# Nanobody design review: UTRA domain-containing protein

The target is a UTRA domain-containing protein from Pseudonocardiaceae.

Target sequence: MLTVHQVRLRHEDELMAIPEVVAVTEHENAEMPLIRVFITGRPQRARIPAVLDGYPVEVLIRRKRPF

Starting nanobody, numbered sequentially rather than by an antibody scheme: QVQLVESGGGLVQAGGSLRLSCAASGRTLSDYIVGWFRQAPGKEREIVGAILVASGSTYYADSVRGRVTISRDYAQNTVYLQMNSLKPEDTAVYYCAAALYYTPDDLGNSGFYHYWGQGTQVTVSS

Predicted complex (target, then binder):
């Protein structure tokens, strides 16, 4: 079983190649490990998997980083 | 291929509660986002809420926020819609639907869900 970090590294390049995707992170502080994919709210809608290698993928709309 | 069957609909008085079930076969729902939709006579199908089954994260339409809860049971391969404080305007056919891909903007768009149940009727009397 891959860790969420290994799964993020495995998929990061293909996710970042999607035009709407601006960042991909992993989260181990959630109730369970998950991957977060940050997208712009552009008209062309991305097709992002709900699960990658057994980890949930939370897709969030973000216009820019908080800092 | 996943097949979905809704159940638990019926006649209930205003102020009452119902729990709807969306039982899946063919594949585990853990790979899916599952949406609950409803369609009243003469109206367009509208989202009630959705769940990312693997994490349990939920999303609700504003019109039902605070009155519904979506949950899942892995062992039964089933998603539930608990509805409380029912109103006559909640009368509709309720559908569950599943998709392998999503963005937050797609959750309410019925055209992005590929697998649908046949629906269960909920009737709320005054």
């Amino acid at each position: 079983m891959l860790t969420v970090h290994q799964v993020r590294l495995r998929h990061e390049d293909e996710l970042m190649a999607i035009p709407e995707v601006v960042a991909v992170t992993e989260h181990e502080n959630a109730e369970m490990p998950l991957i977060r994919v940050f997208i712009t709210g552009r008209p062309q809608r991305a097709r992002i998997p709900a699960v990658l290698d057994g980890y949930p993928v939370e897709v969030l709309i973000r216009r820019k980083r908080p800092f | 291929q996943v097949q979905l069957v809704e159940s638990g609909g019926g006649l209930v008085q205003a102020g009452g509660s119902l729990r709807l079930s969306c039982a899946a076969s063919g594949r585990t729902l853990s790979d899916y986002i599952v949406g609950w939709f409803r369609q009243a006579p003469g109206k367009e199908r509208e989202i009630v809420g959705a769940i990312l089954v693997a994490s349990g994260s939920t999303y609700y339409a504003d019109s039902v926020r605070g009155r519904v809860t979506i949950s899942r049971d892995y062992a039964q391969n089933t998603v539930y819609l608990q509805m409380n404080s029912l109103k006559p305007e909640d009368t509709a056919v309720y559908y569950c639907a599943a998709a392998l891909y999503y963005t937050p903007d797609d959750l309410g768009n019925s055209g992005f869900y590929h697998y649908w149940g046949q629906g269960t009727q909920v009737t709320v009397s005054s």

All structures and binding outcomes here are computed predictions, not laboratory measurements.

1. Tyr101→Phe, in the nanobody's CDR3, ranks about level with the starting sequence, which remains the working design. Both rings lie against the target's Arg47, Ile48 and Pro49. Phenylalanine lacks only the hydroxyl, so that group appears to add little along this target loop.

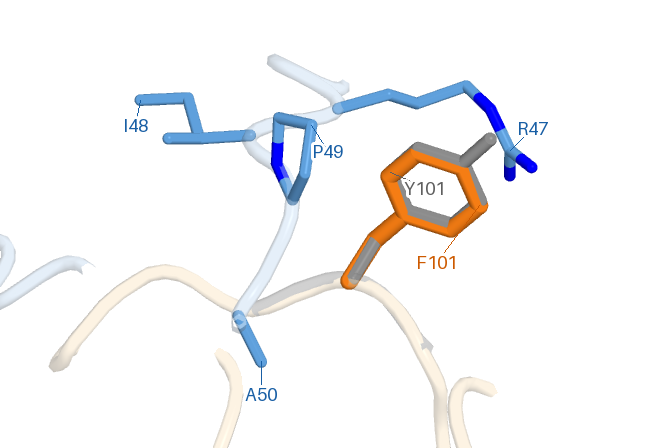
Tyr101→Phe beside target Arg47, Ile48 and Pro49, with the old side chain gray, the new one orange and target residues blue. Only one of the repeated predictions is pictured each time, with dashes for its possible hydrogen bonds; the text counts only contacts that most of the models share.

2. Tyr102→Arg, at the next CDR3 position, gives a far poorer predicted binder. The tyrosine rests on target Ala50 and Val59 and hydrogen-bonds to the backbone of Val57 and Val59, while its own backbone pairs with that of Ile48. The mutant has no reliable modelled pose. A flexible, charged side chain is probably a poor substitute for a ring on this nonpolar patch.

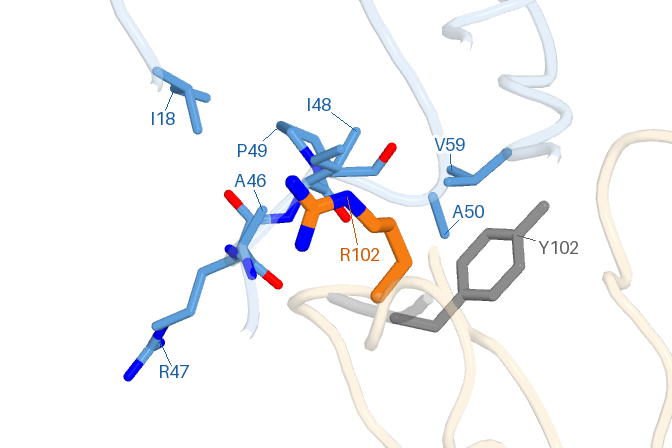
Tyr102→Arg overlaid on the earlier pose, with target Ile48, Ala50 and Val59.

3. Tyr102→Asp ranks far worse than the working design, and its placement on the target is uncertain. Aspartate can accept hydrogen bonds, but it is likely too short to reach the backbone of target Val57 and Val59 as tyrosine does. It would also put a charge where the ring covers Ala50 and Val59.

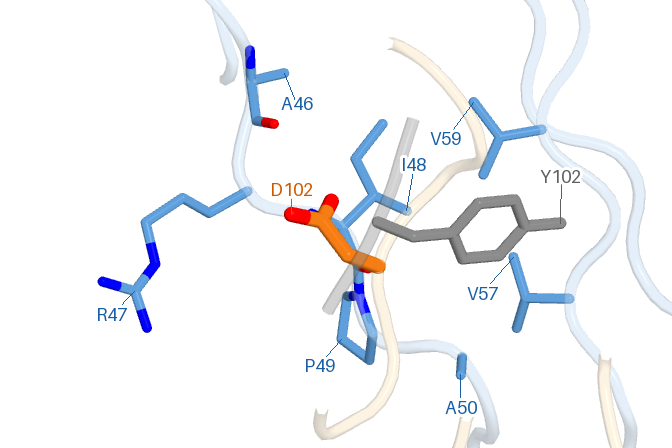
Tyr102→Asp overlaid on the earlier pose, with target Ala50, Val57 and Val59.

4. With Tyr101→Glu, the nanobody is a much poorer predicted binder. An acid might seem a natural partner for target Arg47, yet no convincing complex emerges. Since phenylalanine is tolerated, the likely loss is the ring's broad contact with the target loop from Arg47 to Pro49.

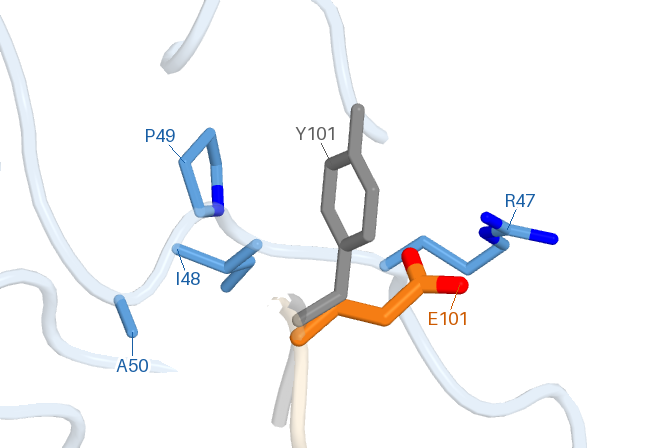
Tyr101→Glu overlaid on the earlier pose, with target Arg47, Ile48 and Pro49.

5. Phe112→Asp, late in CDR3, ranks worse. The phenylalanine lies against target Arg45, and although aspartate could in principle form a salt bridge there, the mutant cannot be placed with confidence. Arginine offers a flat face and an aliphatic stem as well as a charge, and these may suit a ring better.

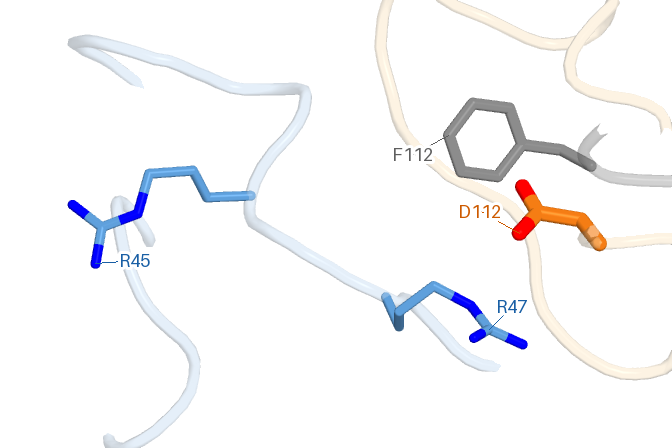
Phe112→Asp with target Arg45 and Arg47.

6. The CDR3 swap Thr103→Asp makes a far poorer predicted binder. Threonine sits among target Ile39, Ala46 and Val59, all nonpolar. The mutant yields no dependable pose, but the cost of stripping water from a carboxylate in such surroundings is a plausible cause.

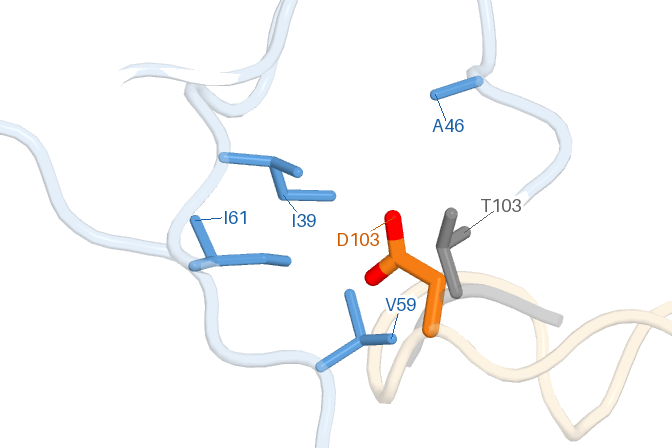
Thr103→Asp overlaid on the earlier pose, with target Ile39, Ala46 and Val59.

7. Ser55→Gly, in CDR2, leaves the ranking essentially unchanged and is not kept. Serine rests on target Pro56, whereas glycine only grazes Pro56 and Met32. The nanobody's Leu52 gains contact with that proline, which may offset the missing side chain.

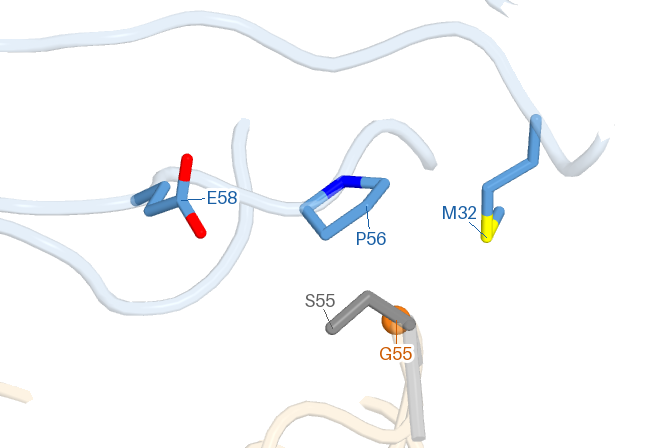
Ser55→Gly with target Met32, Pro56 and Glu58.

8. Leu52→Tyr, also in CDR2, ranks far worse. Leucine sits against target Ala50, while the tyrosine mutant has no well-defined position on the target. The larger ring may crowd an area where the nanobody's Leu100 and Tyr102 also meet that alanine.

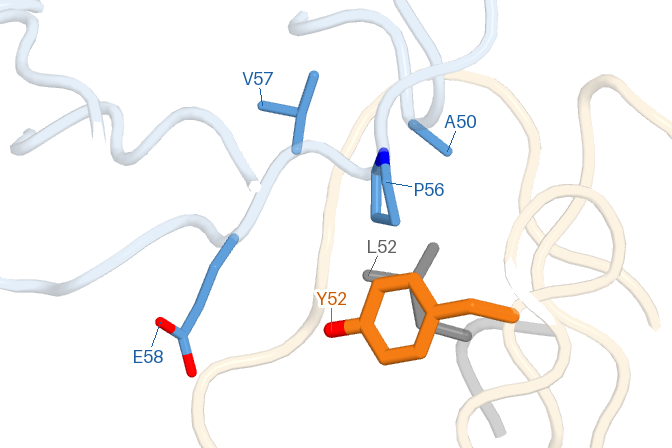
Leu52→Tyr with target Ala50, Pro56, Val57 and Glu58.

9. Asn109→Gly, in CDR3, is a poorer predicted binder. The asparagine only brushes target Arg45 and the mutant's pose is uncertain, so the contacts do not explain the drop. One possibility is that glycine loosens the CDR3 loop.

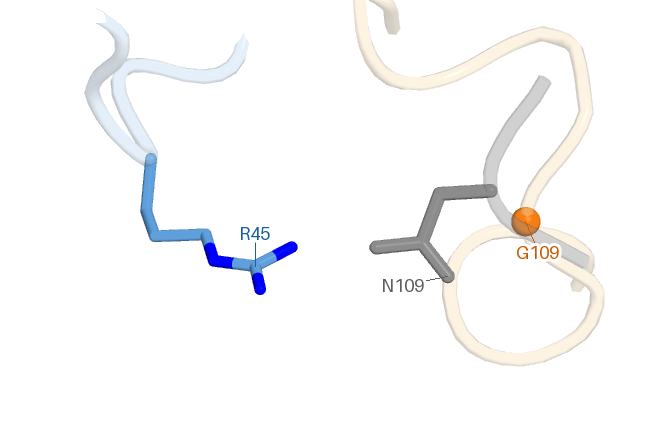
Asn109→Gly with target Arg45.

10. Tyr32→Phe, in CDR1, ranks about the same. Either ring makes only glancing contact with target Ala50, which suggests the hydroxyl has little to do at the interface. The working design is still the starting sequence.

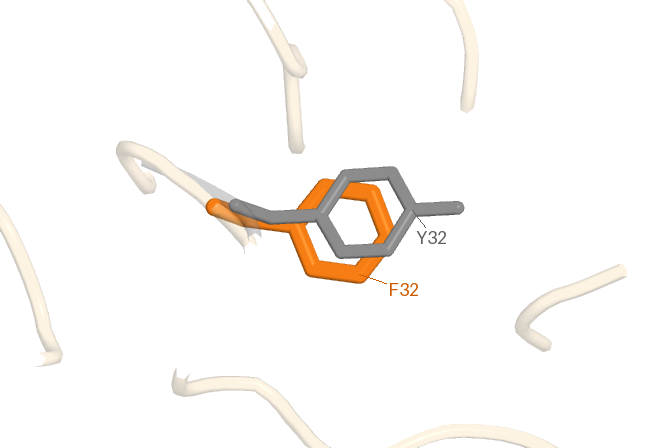
Tyr32→Phe, with no target residue near enough to be drawn.

11. Asp106→Gln, in CDR3, is a better predicted binder and becomes the working design. Aspartate forms a salt bridge with target Arg45; glutamine gives this up and lies against Gln44, in a helical part of the target. The longer, neutral side chain may fit this surface better, and a salt bridge can be worth little when water competes for both charges.

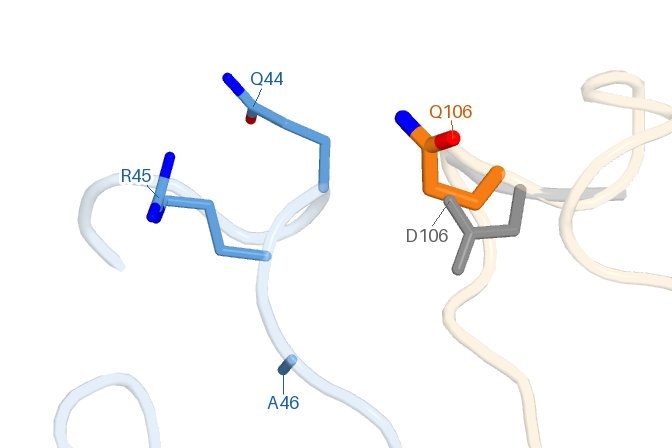
Asp106→Gln with target Gln44, Arg45 and Ala46.

12. Tyr102→Leu ranks far worse than the new working design and leaves no trustworthy pose. Leucine could offer nonpolar surface to target Ala50 and Val59, but its side chain cannot hydrogen-bond to the backbone of Val57 and Val59. Taken with the arginine and aspartate mutants, this suggests the site needs tyrosine's combination of reach, flat ring and hydroxyl, though these swaps do not separate those features.

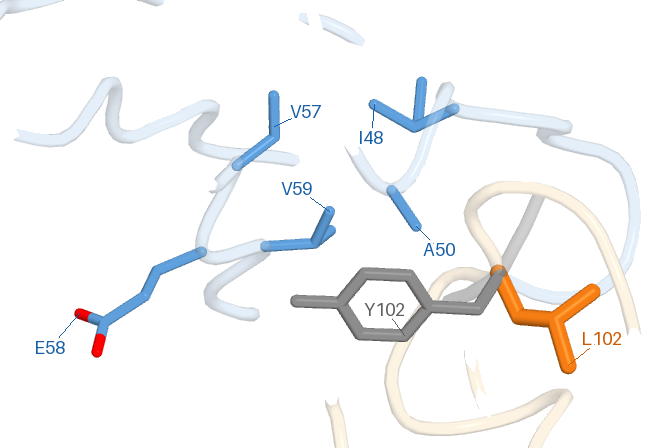
Tyr102→Leu overlaid on the earlier pose, with target Ala50, Val57 and Val59.

13. Ser55→Leu ranks better and joins Gln106 in the working design. Leucine keeps serine's contact with target Pro56 and extends along the strand to Glu58, and that added coverage probably accounts for the gain. Contacts shift elsewhere too: the nanobody's Ile33 takes over from Leu52 against target Ala50, and its Thr103 eases away from target Ile39 and Ala46.

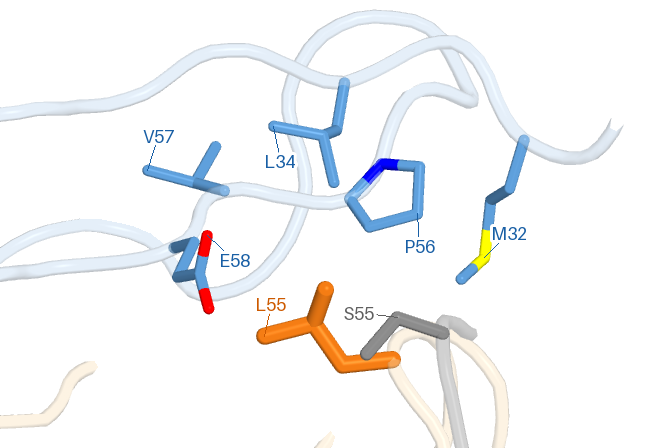
Ser55→Leu with target Met32, Leu34, Pro56 and Glu58.

14. Ile33→Trp, in CDR1, produces a far poorer predicted binder. Isoleucine now rests on target Ala50, whereas the tryptophan mutant cannot be placed reliably. As with tyrosine at nanobody position 52, there may simply be no room for a bulky ring beside that alanine.

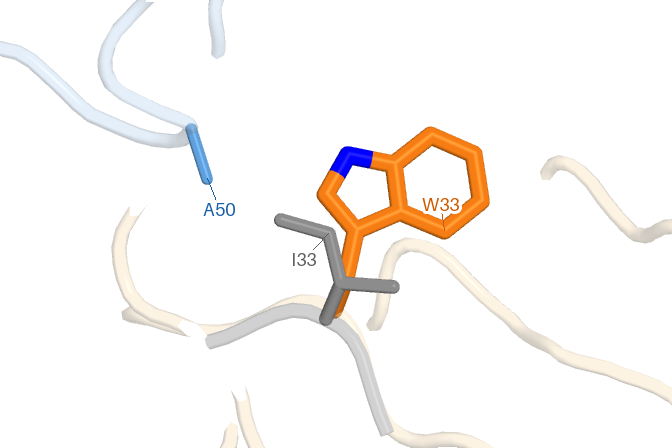
Ile33→Trp with target Ala50.

15. Leu55→Val ranks far worse. Leucine spans target Pro56 and Glu58, and valine gives no clear pose. Lost reach alone seems insufficient to explain this, because the smaller serine and glycine both allow a defined complex, albeit in an earlier design. Valine's branching next to the backbone may sit badly in this part of CDR2.

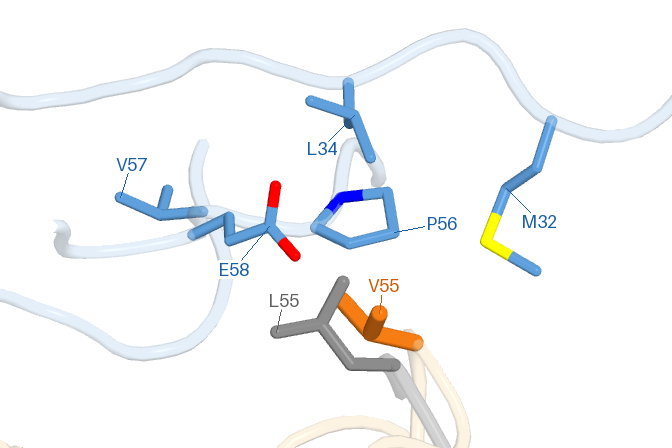
Leu55→Val with target Met32, Leu34, Pro56 and Glu58.

16. Asp31→Met, in CDR1, makes no appreciable difference to the ranking and is not carried forward. Both side chains merely skim target Ala50 and Val51. The position seems too peripheral for the lost charge or the added nonpolar surface to matter.

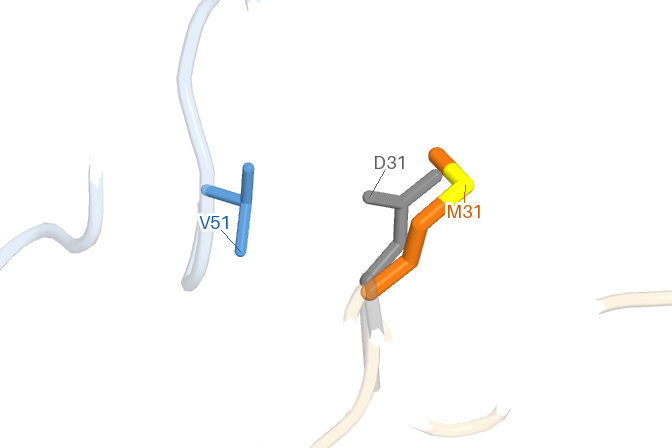
Asp31→Met with target Val51.

17. Thr103→Ser yields a better predicted binder and enters the working design. By this stage threonine makes only light contact with target Ile39, Gln44 and Ala46. Serine hydrogen-bonds to the backbone of target Pro43 and settles against Ala46. Dropping the methyl group plausibly frees the hydroxyl to find that backbone, without the charge that aspartate brings.

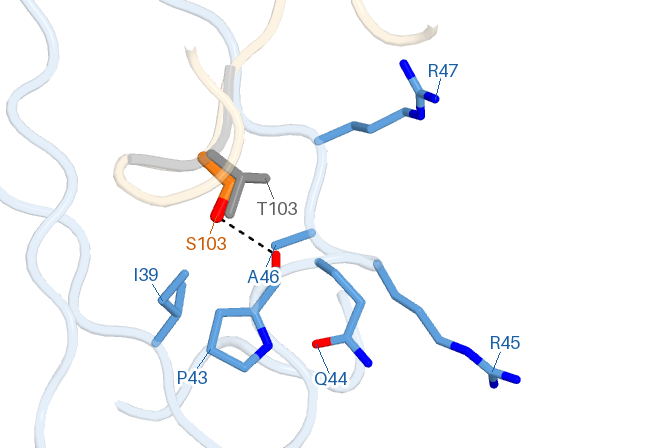
Thr103→Ser with target Ile39, Pro43, Gln44 and Ala46.

18. Tyr101→Met ranks far worse, so tyrosine stays. Its ring lies along target Arg47, Ile48 and Pro49, while the methionine mutant has no credible pose. With phenylalanine tolerated and both glutamate and methionine disfavored, the position appears to need an aromatic ring, and nonpolar character alone is probably not enough.

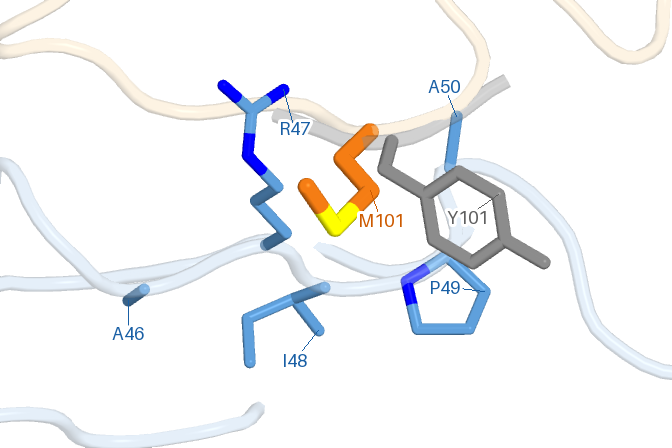
Tyr101→Met overlaid on the earlier pose, with target Arg47, Ile48 and Pro49.

The best design overall carries Ser55→Leu, Thr103→Ser and Asp106→Gln. It is a far better predicted binder than the starting nanobody, and its interface is modelled with confidence.

Final sequence: QVQLVESGGGLVQAGGSLRLSCAASGRTLSDYIVGWFRQAPGKEREIVGAILVALGSTYYADSVRGRVTISRDYAQNTVYLQMNSLKPEDTAVYYCAAALYYSPDQLGNSGFYHYWGQGTQVTVSS

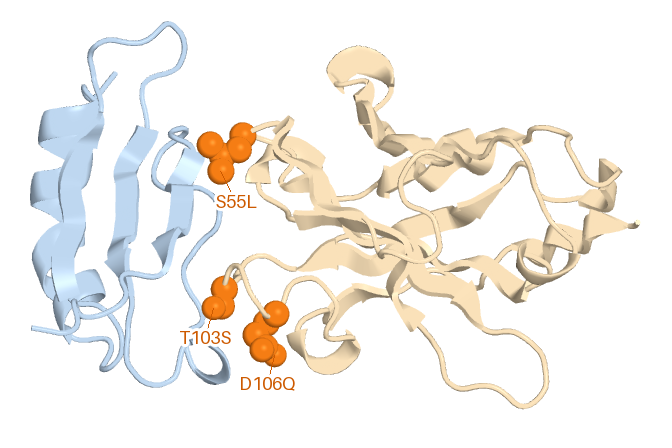
The whole final complex, with the target pale blue, the nanobody pale orange and the changed side chains Leu55, Ser103 and Gln106 as orange spheres.

The predictions favor a binder whose CDR3 engages both the target loop from Ala46 to Ala50 and the strand from Pro56 to Ile61. The nanobody's Leu100 and Tyr102 pair backbone to backbone with target Ala50 and Ile48, respectively. Binder position 101 calls for an aromatic ring, either tyrosine or phenylalanine. Position 102 is best left as tyrosine, which links the loop to the backbone of the strand. In the final model, the nanobody's Pro104 also covers target Val59 and Ile61, its Asp105 meets Ile61, and its Phe112 lies against target Arg47, having started against Arg45.

Around that core, the favored binder side chains are all uncharged: leucine at 55 to span target Pro56 and Glu58, serine at 103 to reach the backbone of target Pro43, and glutamine at 106 to lie against target Gln44. The swaps tried at binder positions 31 and 32 change little.

The predictions argue against acids at binder positions 101, 102, 103 and 112, however inviting the target's arginines look, and against giving up the ring at 101 or 102. They also disfavor bulky aromatics at 33 and 52, valine at 55 and glycine at 109. These mutants lack reliable poses, so their poorer rankings are firmer guidance than the structural reasons offered for them.